Editing an antibody Fv against a T9SS type A sorting domain-containing protein

Target, from a Marinimicrobia bacterium: MKSPPLPAKFKMHAAYPNPFNPTTTLSYTLPNKNNVTIRLLDLRGGILKTHRLGKQNVGRQLFKIDGRNLASGTYIAQVETAGSVLNQKITLLK

Starting Fv, with heavy (H:) and light (L:) chains each numbered sequentially: VH: DVQLQESGPSLVKPSQTLSLTCSVTGDSITNDGWSWIRKFPGNRLEYMGFVSRSGNTYYNPSLKSRISITRDTSKNQYYLDLNSVTTEDTATYYCANDALDYWGQGTLVTVSA VL: DIVLTQSPATLSVTPGNSVSLSCRASQSIDIFLHWYQQKSHESPRLLIKYASTLQSGIPSRFSGSGSGTDFTLSINSVETEDFGMYFCQQEDMEPLTFGGGTKLEIK

The two are predicted to dock like this:
Amino acid sequence: MKSPPLPAKFKMHAAYPNPFNPTTTLSYTLPNKNNVTIRLLDLRGGILKTHRLGKQNVGRQLFKIDGRNLASGTYIAQVETAGSVLNQKITLLK
Amino acid sequence: DVQLQESGPSLVKPSQTLSLTCSVTGDSITNDGWSWIRKFPGNRLEYMGFVSRSGNTYYNPSLKSRISITRDTSKNQYYLDLNSVTTEDTATYYCANDALDYWGQGTLVTVSA
Amino acid sequence: DIVLTQSPATLSVTPGNSVSLSCRASQSIDIFLHWYQQKSHESPRLLIKYASTLQSGIPSRFSGSGSGTDFTLSINSVETEDFGMYFCQQEDMEPLTFGGGTKLEIK
């Protein structure tokens, strides 16, 4: 019987594709089952989208970001869980 | 299990600040984000904004800089402040969690001279 | 802001009959559409998330469908407890917006 793996840290992986047109997949890893909120922000910090996913299982998770209604440009993809926030820049090129 | 209850004045004069409290029971407010929504006469609902679990805020641009949402984790409460009210701010105000699946009972606030 | 247009504004129905309520979005919101019920003197109650996911504790006579811009809430065999207001709400773009509502009333 092998010991359970160490809990994963909350981390965000590079979205792919990036640059994207019109969709990209956001990837992140949860250390524990918890509520997850995904946000998309403009570069001034204005919140454009908020998706409240509810409880997500431990481990690697995927979320598709759809940019069809957004202008080409650079955005911030944000993942929040357990009061912690991780951000990455993503670039929409239509 | 989670219950929310709004409290505050039912009557506010124009140009004053409307201040409401949401008391949360059955869970810690640090375990979710928290929102304010209002319903105008005629059944129009308006999402006002939220404070996230991490403490970040979002405010509907329609309210501009008039709105502030804060929380006090030691009291398990969060708050709405709406500055410079007019009669157009007369509405039933609801507190709710981030996903809008737990709502308070609502409190009618009338803005009148 | 994304405008949600609900129709009809009022729907009169005899208990036992089935009804459908429409919600149309001013732009595609994919499946990010939720349905709420609000009875007189009560707070809104979440019925359906993500266009079609029935919430725990909601009777199976409620169902939702649609994606993109056109969404439908269906109530099979309406019961007297179902009368009240129904609102759709989008979660695709901030600010969150609600439809104007459909009043379901006894015929």

All structures and binding effects described here were predicted by computation, not measured.

The first candidate, H:D98F+L:M93G, was predicted to diminish binding greatly relative to the starting design. H:D98 in CDR-H3 had held target R52 through a salt bridge and a backbone hydrogen bond, while L:M93 in CDR-L3 had rested against target L48, K49 and L70. The edited Fv could not be placed reliably on the target. Phenylalanine cannot form a salt bridge and glycine has no side chain to bury, so either edit could have been responsible.

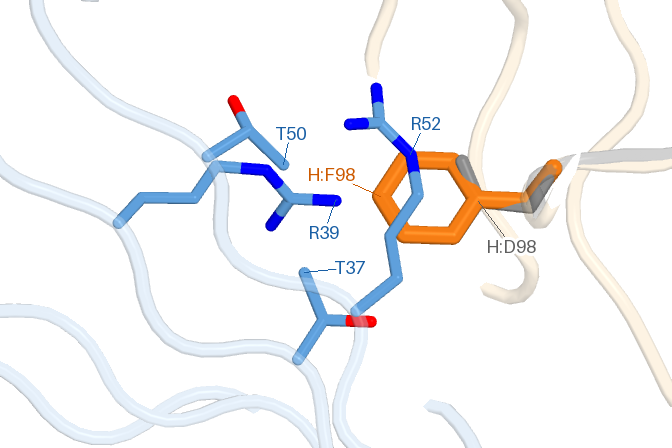
H:D98F overlaid on the earlier pose, with the old side chain gray, the new one orange, and target T37, R39, T50 and R52 blue. These views use one predicted model apiece and draw its polar contacts as dashes; the text goes by what most predictions agree on, which may be fewer bonds.

With L:F32Q+L:D92Y, predicted affinity fell steeply. The ring of L:F32 in CDR-L1 had lain against target H51, and L:D92 in CDR-L3 had formed a salt bridge with target K49. The edits removed that ring and that charge together, and the resulting model was too uncertain to show what replaced their contacts.

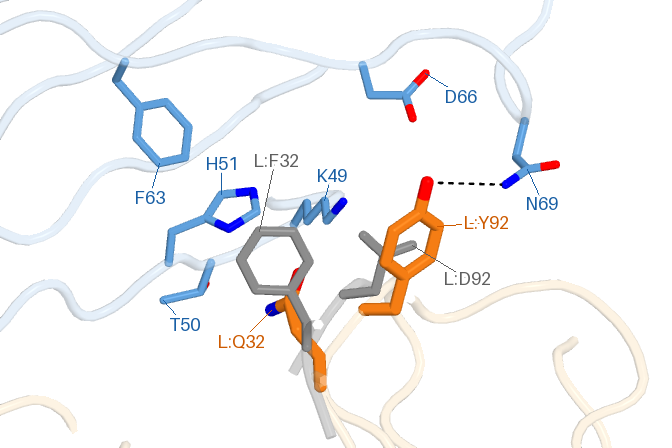
L:F32Q+L:D92Y with target K49, T50, H51, F63, D66 and N69.

H:S52G+H:D98F was predicted to be strongly deleterious. No dependable binding geometry emerged. H:S52 in CDR-H2 had only grazed target R39 and E80, so suspicion fell on the repeated loss of the acid facing target R52, although glycine might also have loosened CDR-H2.

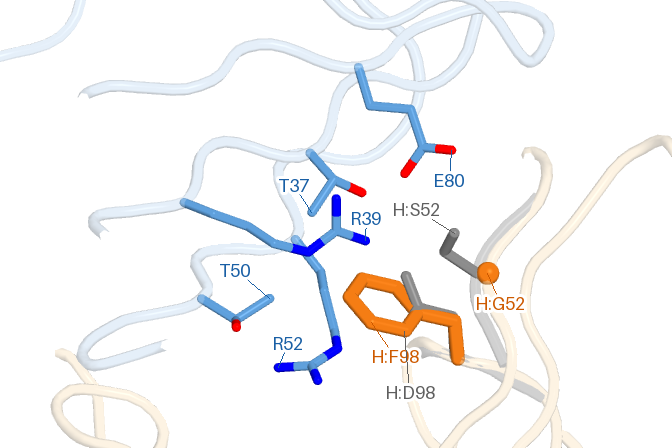
H:S52G+H:D98F overlaid on the earlier pose, with target T37, R39, T50, R52 and E80.

The modelled interface deteriorated severely with H:R53K+L:E94T. H:R53 in CDR-H2 had hydrogen-bonded to target N34 and leaned on A82 and G83. L:E94 in CDR-L3 had stretched along target I47, L48 and K49, bonding backbone to backbone with L48, hydrogen-bonding to T50 and forming a salt bridge with R52. The new contacts could not be established. Lysine kept the positive charge, which made the short, uncharged threonine the likelier cause.

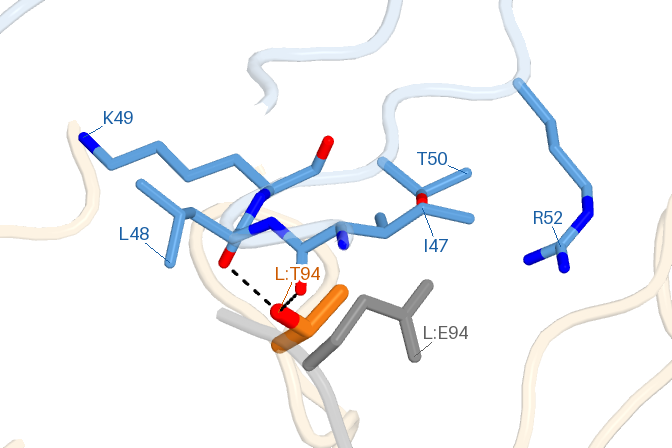
L:E94T with target I47, L48, K49, T50 and R52.

H:R53A+H:S54I was predicted to be roughly neutral. H:A53 gave up the arginine's contacts and made a backbone hydrogen bond to target E80. H:I54 lost the serine's side-chain hydrogen bond to target E80, but kept the backbone bond and the contact with G83, and also reached V85. Elsewhere, L:E91 lost its salt bridge to target R52. Gains and losses may have cancelled, and the starting design remained the running best.

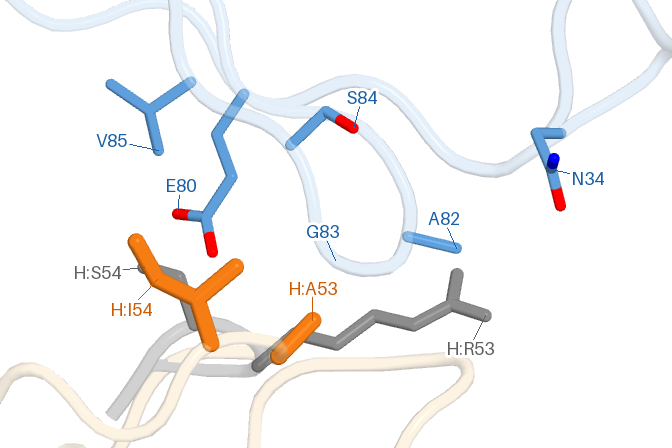
H:R53A+H:S54I with target N34, E80, A82, G83, S84 and V85.

For L:S28Q+L:E94M, the predicted effect was strongly negative. The complex had no trustworthy arrangement. L:S28 in CDR-L1 had made a backbone hydrogen bond to target N69, which glutamine could in principle retain. Methionine has about the reach of L:E94 but lacks its carboxylate, suggesting that length alone did not satisfy target T50 and R52.

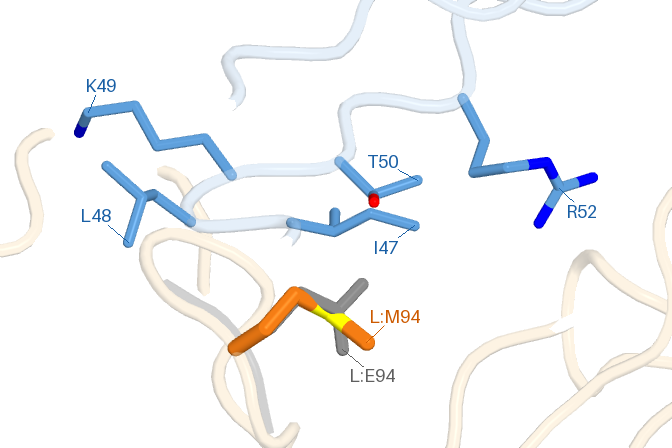
L:E94M beside target I47, L48, K49, T50 and R52.

Predicted affinity fell sharply with L:K49E+L:E94N. The framework residue L:K49 had been in only marginal contact with target R52. An acid there might have attracted that arginine, but apparently could not offset exchanging L:E94 for a shorter, neutral amide. Where the new side chains lay remained uncertain.

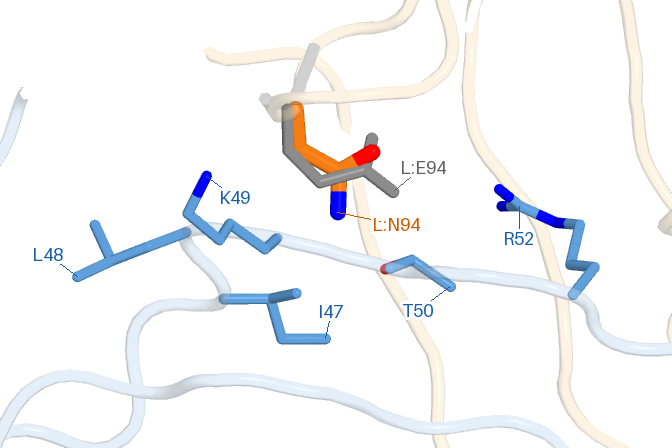
L:E94N overlaid on the earlier pose, with target I47, L48, K49, T50 and R52.

The candidate H:D98E+L:F32S left predicted affinity about unchanged. The longer H:E98 kept the salt bridge to target R52 and added one to R39, but also approached the like-charged target E80. L:S32 made no lasting contact where phenylalanine had met target H51. L:Y50 and L:E91 lost their hydrogen bonds to the backbone of target R52, and L:E91 lost its backbone bond to target H51, while H:S54 settled against target E80. An acid of either length thus seemed workable at heavy position 98, with the added bridge perhaps balancing the light-chain losses. Neither edit was kept.

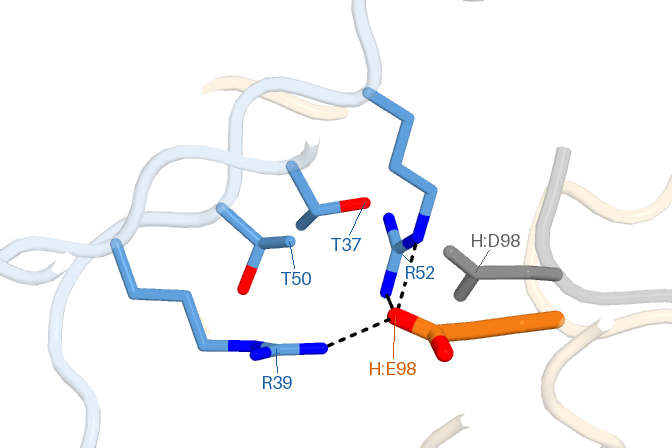
H:D98E with target T37, R39, T50 and R52.

L:F32L+L:E94Y was predicted to diminish binding by a wide margin. Leucine replaced the ring beside target H51, tyrosine replaced the acid beside target T50 and R52, and the Fv's placement became unreliable. Since light position 32 had already tolerated serine in another pairing, the bulky, uncharged tyrosine was the more plausible cause.

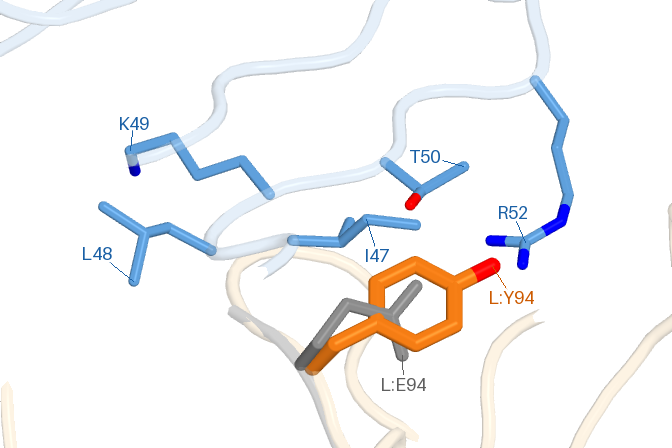
L:E94Y overlaid on the earlier pose, with target I47, L48, K49, T50 and R52.

H:F50I+L:Y50L had a large negative predicted effect. H:F50 in CDR-H2 had lain against target R39, and L:Y50 in CDR-L2 had hydrogen-bonded to the backbone of target R52. Aliphatic side chains offer neither an aromatic face for arginine nor a hydroxyl, so either loss may have mattered. There was no credible model of the new contacts to distinguish them.

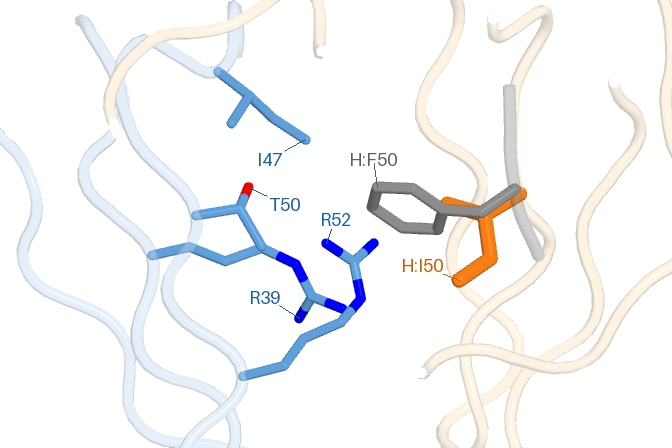
H:F50I with target R39, I47, T50 and R52.

With H:R53G+L:S28L, predicted affinity rose. H:G53 traded the arginine's contacts with target N34, A82 and G83 for a backbone hydrogen bond to E80. L:L28 kept the backbone bond to target N69, and L:E91 lost its salt bridge to target R52. These contacts did not readily explain the gain, since H:A53 had made the same trade in a neutral candidate. Both edits were carried forward in the new running best.

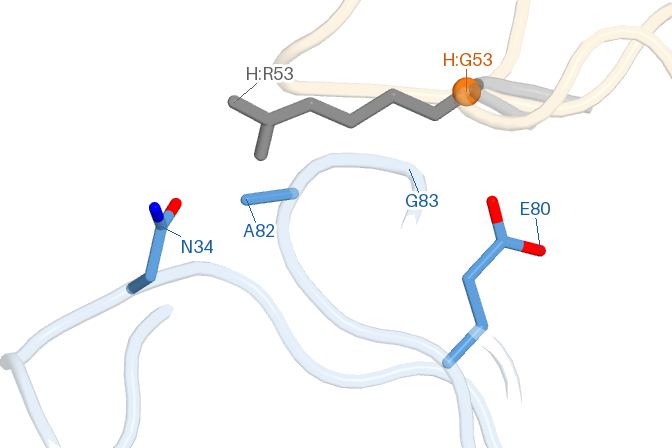
H:R53G with target N34, E80, A82 and G83.

On that background, H:D98F+L:M93S was predicted to be highly deleterious. The acid paired with target R52 was again removed together with the methionine touching target L48, K49 and L70, and no convincing complex formed. Serine probably offered too little nonpolar surface for the leucines, but its effect could not be separated from that of H:D98F.

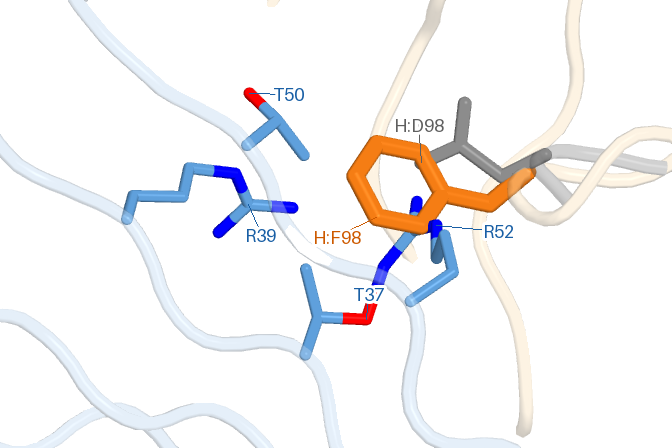
H:D98F overlaid on the earlier pose, beside target T37, R39, T50 and R52.

Under L:E91N+L:E94T, the modelled interface deteriorated drastically. In the running best, L:E91 had rested on target H51 and made hydrogen bonds involving the backbone with H51 and R52. L:E94 had touched target I47 and L48 and hydrogen-bonded to L48 and T50. The replacements could not be located with confidence. Shortening and neutralizing both CDR-L3 glutamates plausibly undid the fit to this basic stretch of the target.

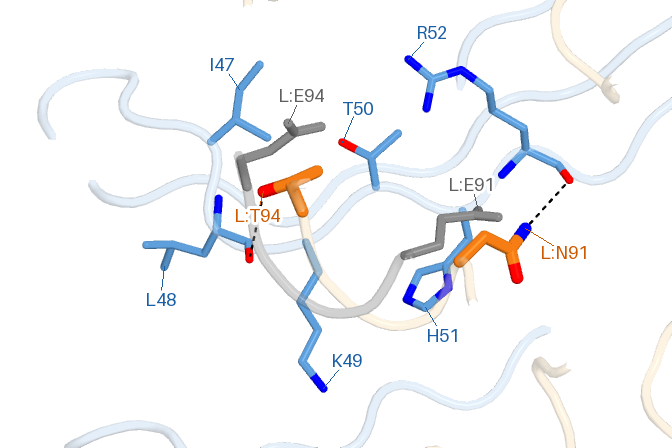
L:E91N+L:E94T with target I47, L48, K49, T50, H51 and R52.

H:T30L+L:L28F was predicted to boost binding. L:F28 preserved the backbone hydrogen bond to target N69 and came to rest against R68, whose long, cationic side chain suits an aromatic neighbour. In CDR-H1, H:T30 had merely brushed target A82 and G83, and H:L30 brushed only G83. The contacts pointed toward the phenylalanine, though it was not tested alone. The pair joined the running best.

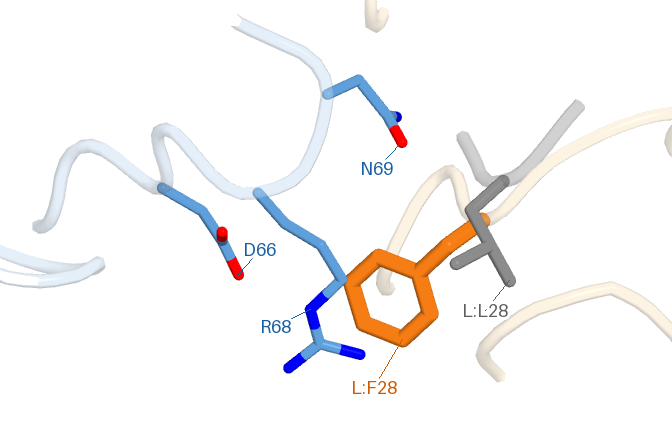
L:L28F with target D66, R68 and N69.

The modelled interface improved with H:G53S+H:N56L, both in CDR-H2. Where glycine had offered only a backbone bond, H:S53 hydrogen-bonded to target E80 and the backbone of G83 and fitted against A82. H:N56 had lacked a stable contact, whereas H:L56 met target R39 and I47. H:S52 gained a hydrogen bond to target E80, and L:E91 recovered its salt bridge to target R52, although H:Y47 lost a hydrogen bond to that arginine. Hydroxyls around the carboxylate and added nonpolar contact may both have helped. This candidate became the running best.

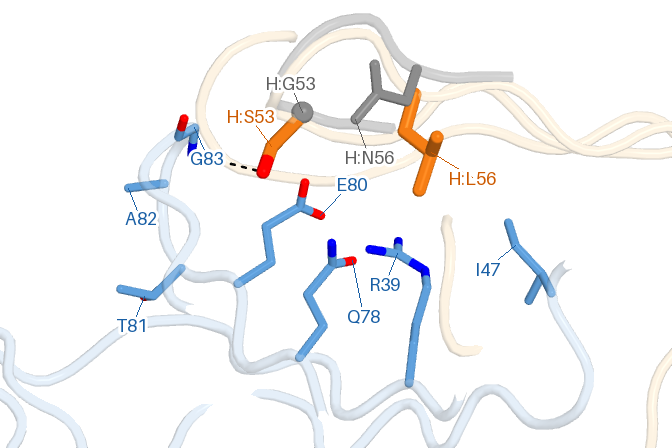
H:G53S+H:N56L with target R39, I47, Q78, E80, T81, A82 and G83.

The best design overall differed from the start by H:T30L+H:R53S+H:N56L+L:S28F. Its interface was modelled with confidence, and its predicted binding was far better than that of the starting Fv.

Final sequence: VH: DVQLQESGPSLVKPSQTLSLTCSVTGDSILNDGWSWIRKFPGNRLEYMGFVSSSGLTYYNPSLKSRISITRDTSKNQYYLDLNSVTTEDTATYYCANDALDYWGQGTLVTVSA VL: DIVLTQSPATLSVTPGNSVSLSCRASQFIDIFLHWYQQKSHESPRLLIKYASTLQSGIPSRFSGSGSGTDFTLSINSVETEDFGMYFCQQEDMEPLTFGGGTKLEIK

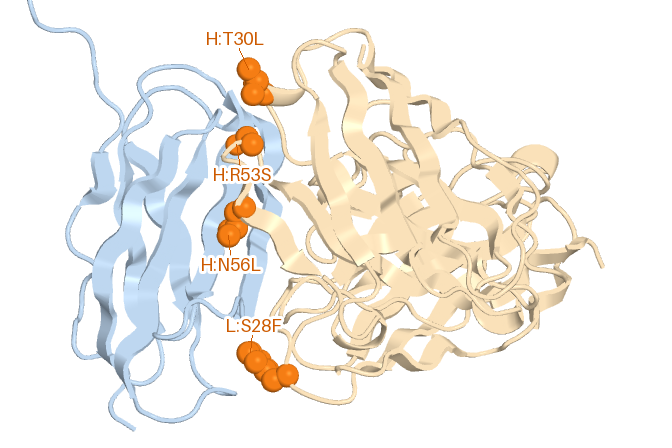
The whole final complex, with the target pale blue, the binder pale orange and the side chains that differ from the start as orange spheres.

The predictions favored an acidic binder surface facing the target strand from L48 to R52. In the final model, H:D98, L:E91 and L:E94 formed salt bridges with target R52, and L:D92 paired with target K49. Larger neutral side chains flanked them: L:M93 against target L48 and L70, L:F32 against target H51 and F63, H:F50 against target R39, and L:Y50 bonded to the backbone of target R52. Around this core, the predictions favored small hydroxyl side chains at H:S52, H:S53 and H:S54 for target E80, hydrophobic surface at H:L56 and H:Y58 for target I47, and an aromatic ring at L:F28 for target R68.

They disfavored every candidate that removed one of the core acids, as well as the joint loss of the rings at H:F50 and L:Y50, while glutamate at heavy position 98 was tolerated. Because the edits always came in pairs, these preferences remained inferences, best supported for keeping a negative charge at L:E94 and H:D98.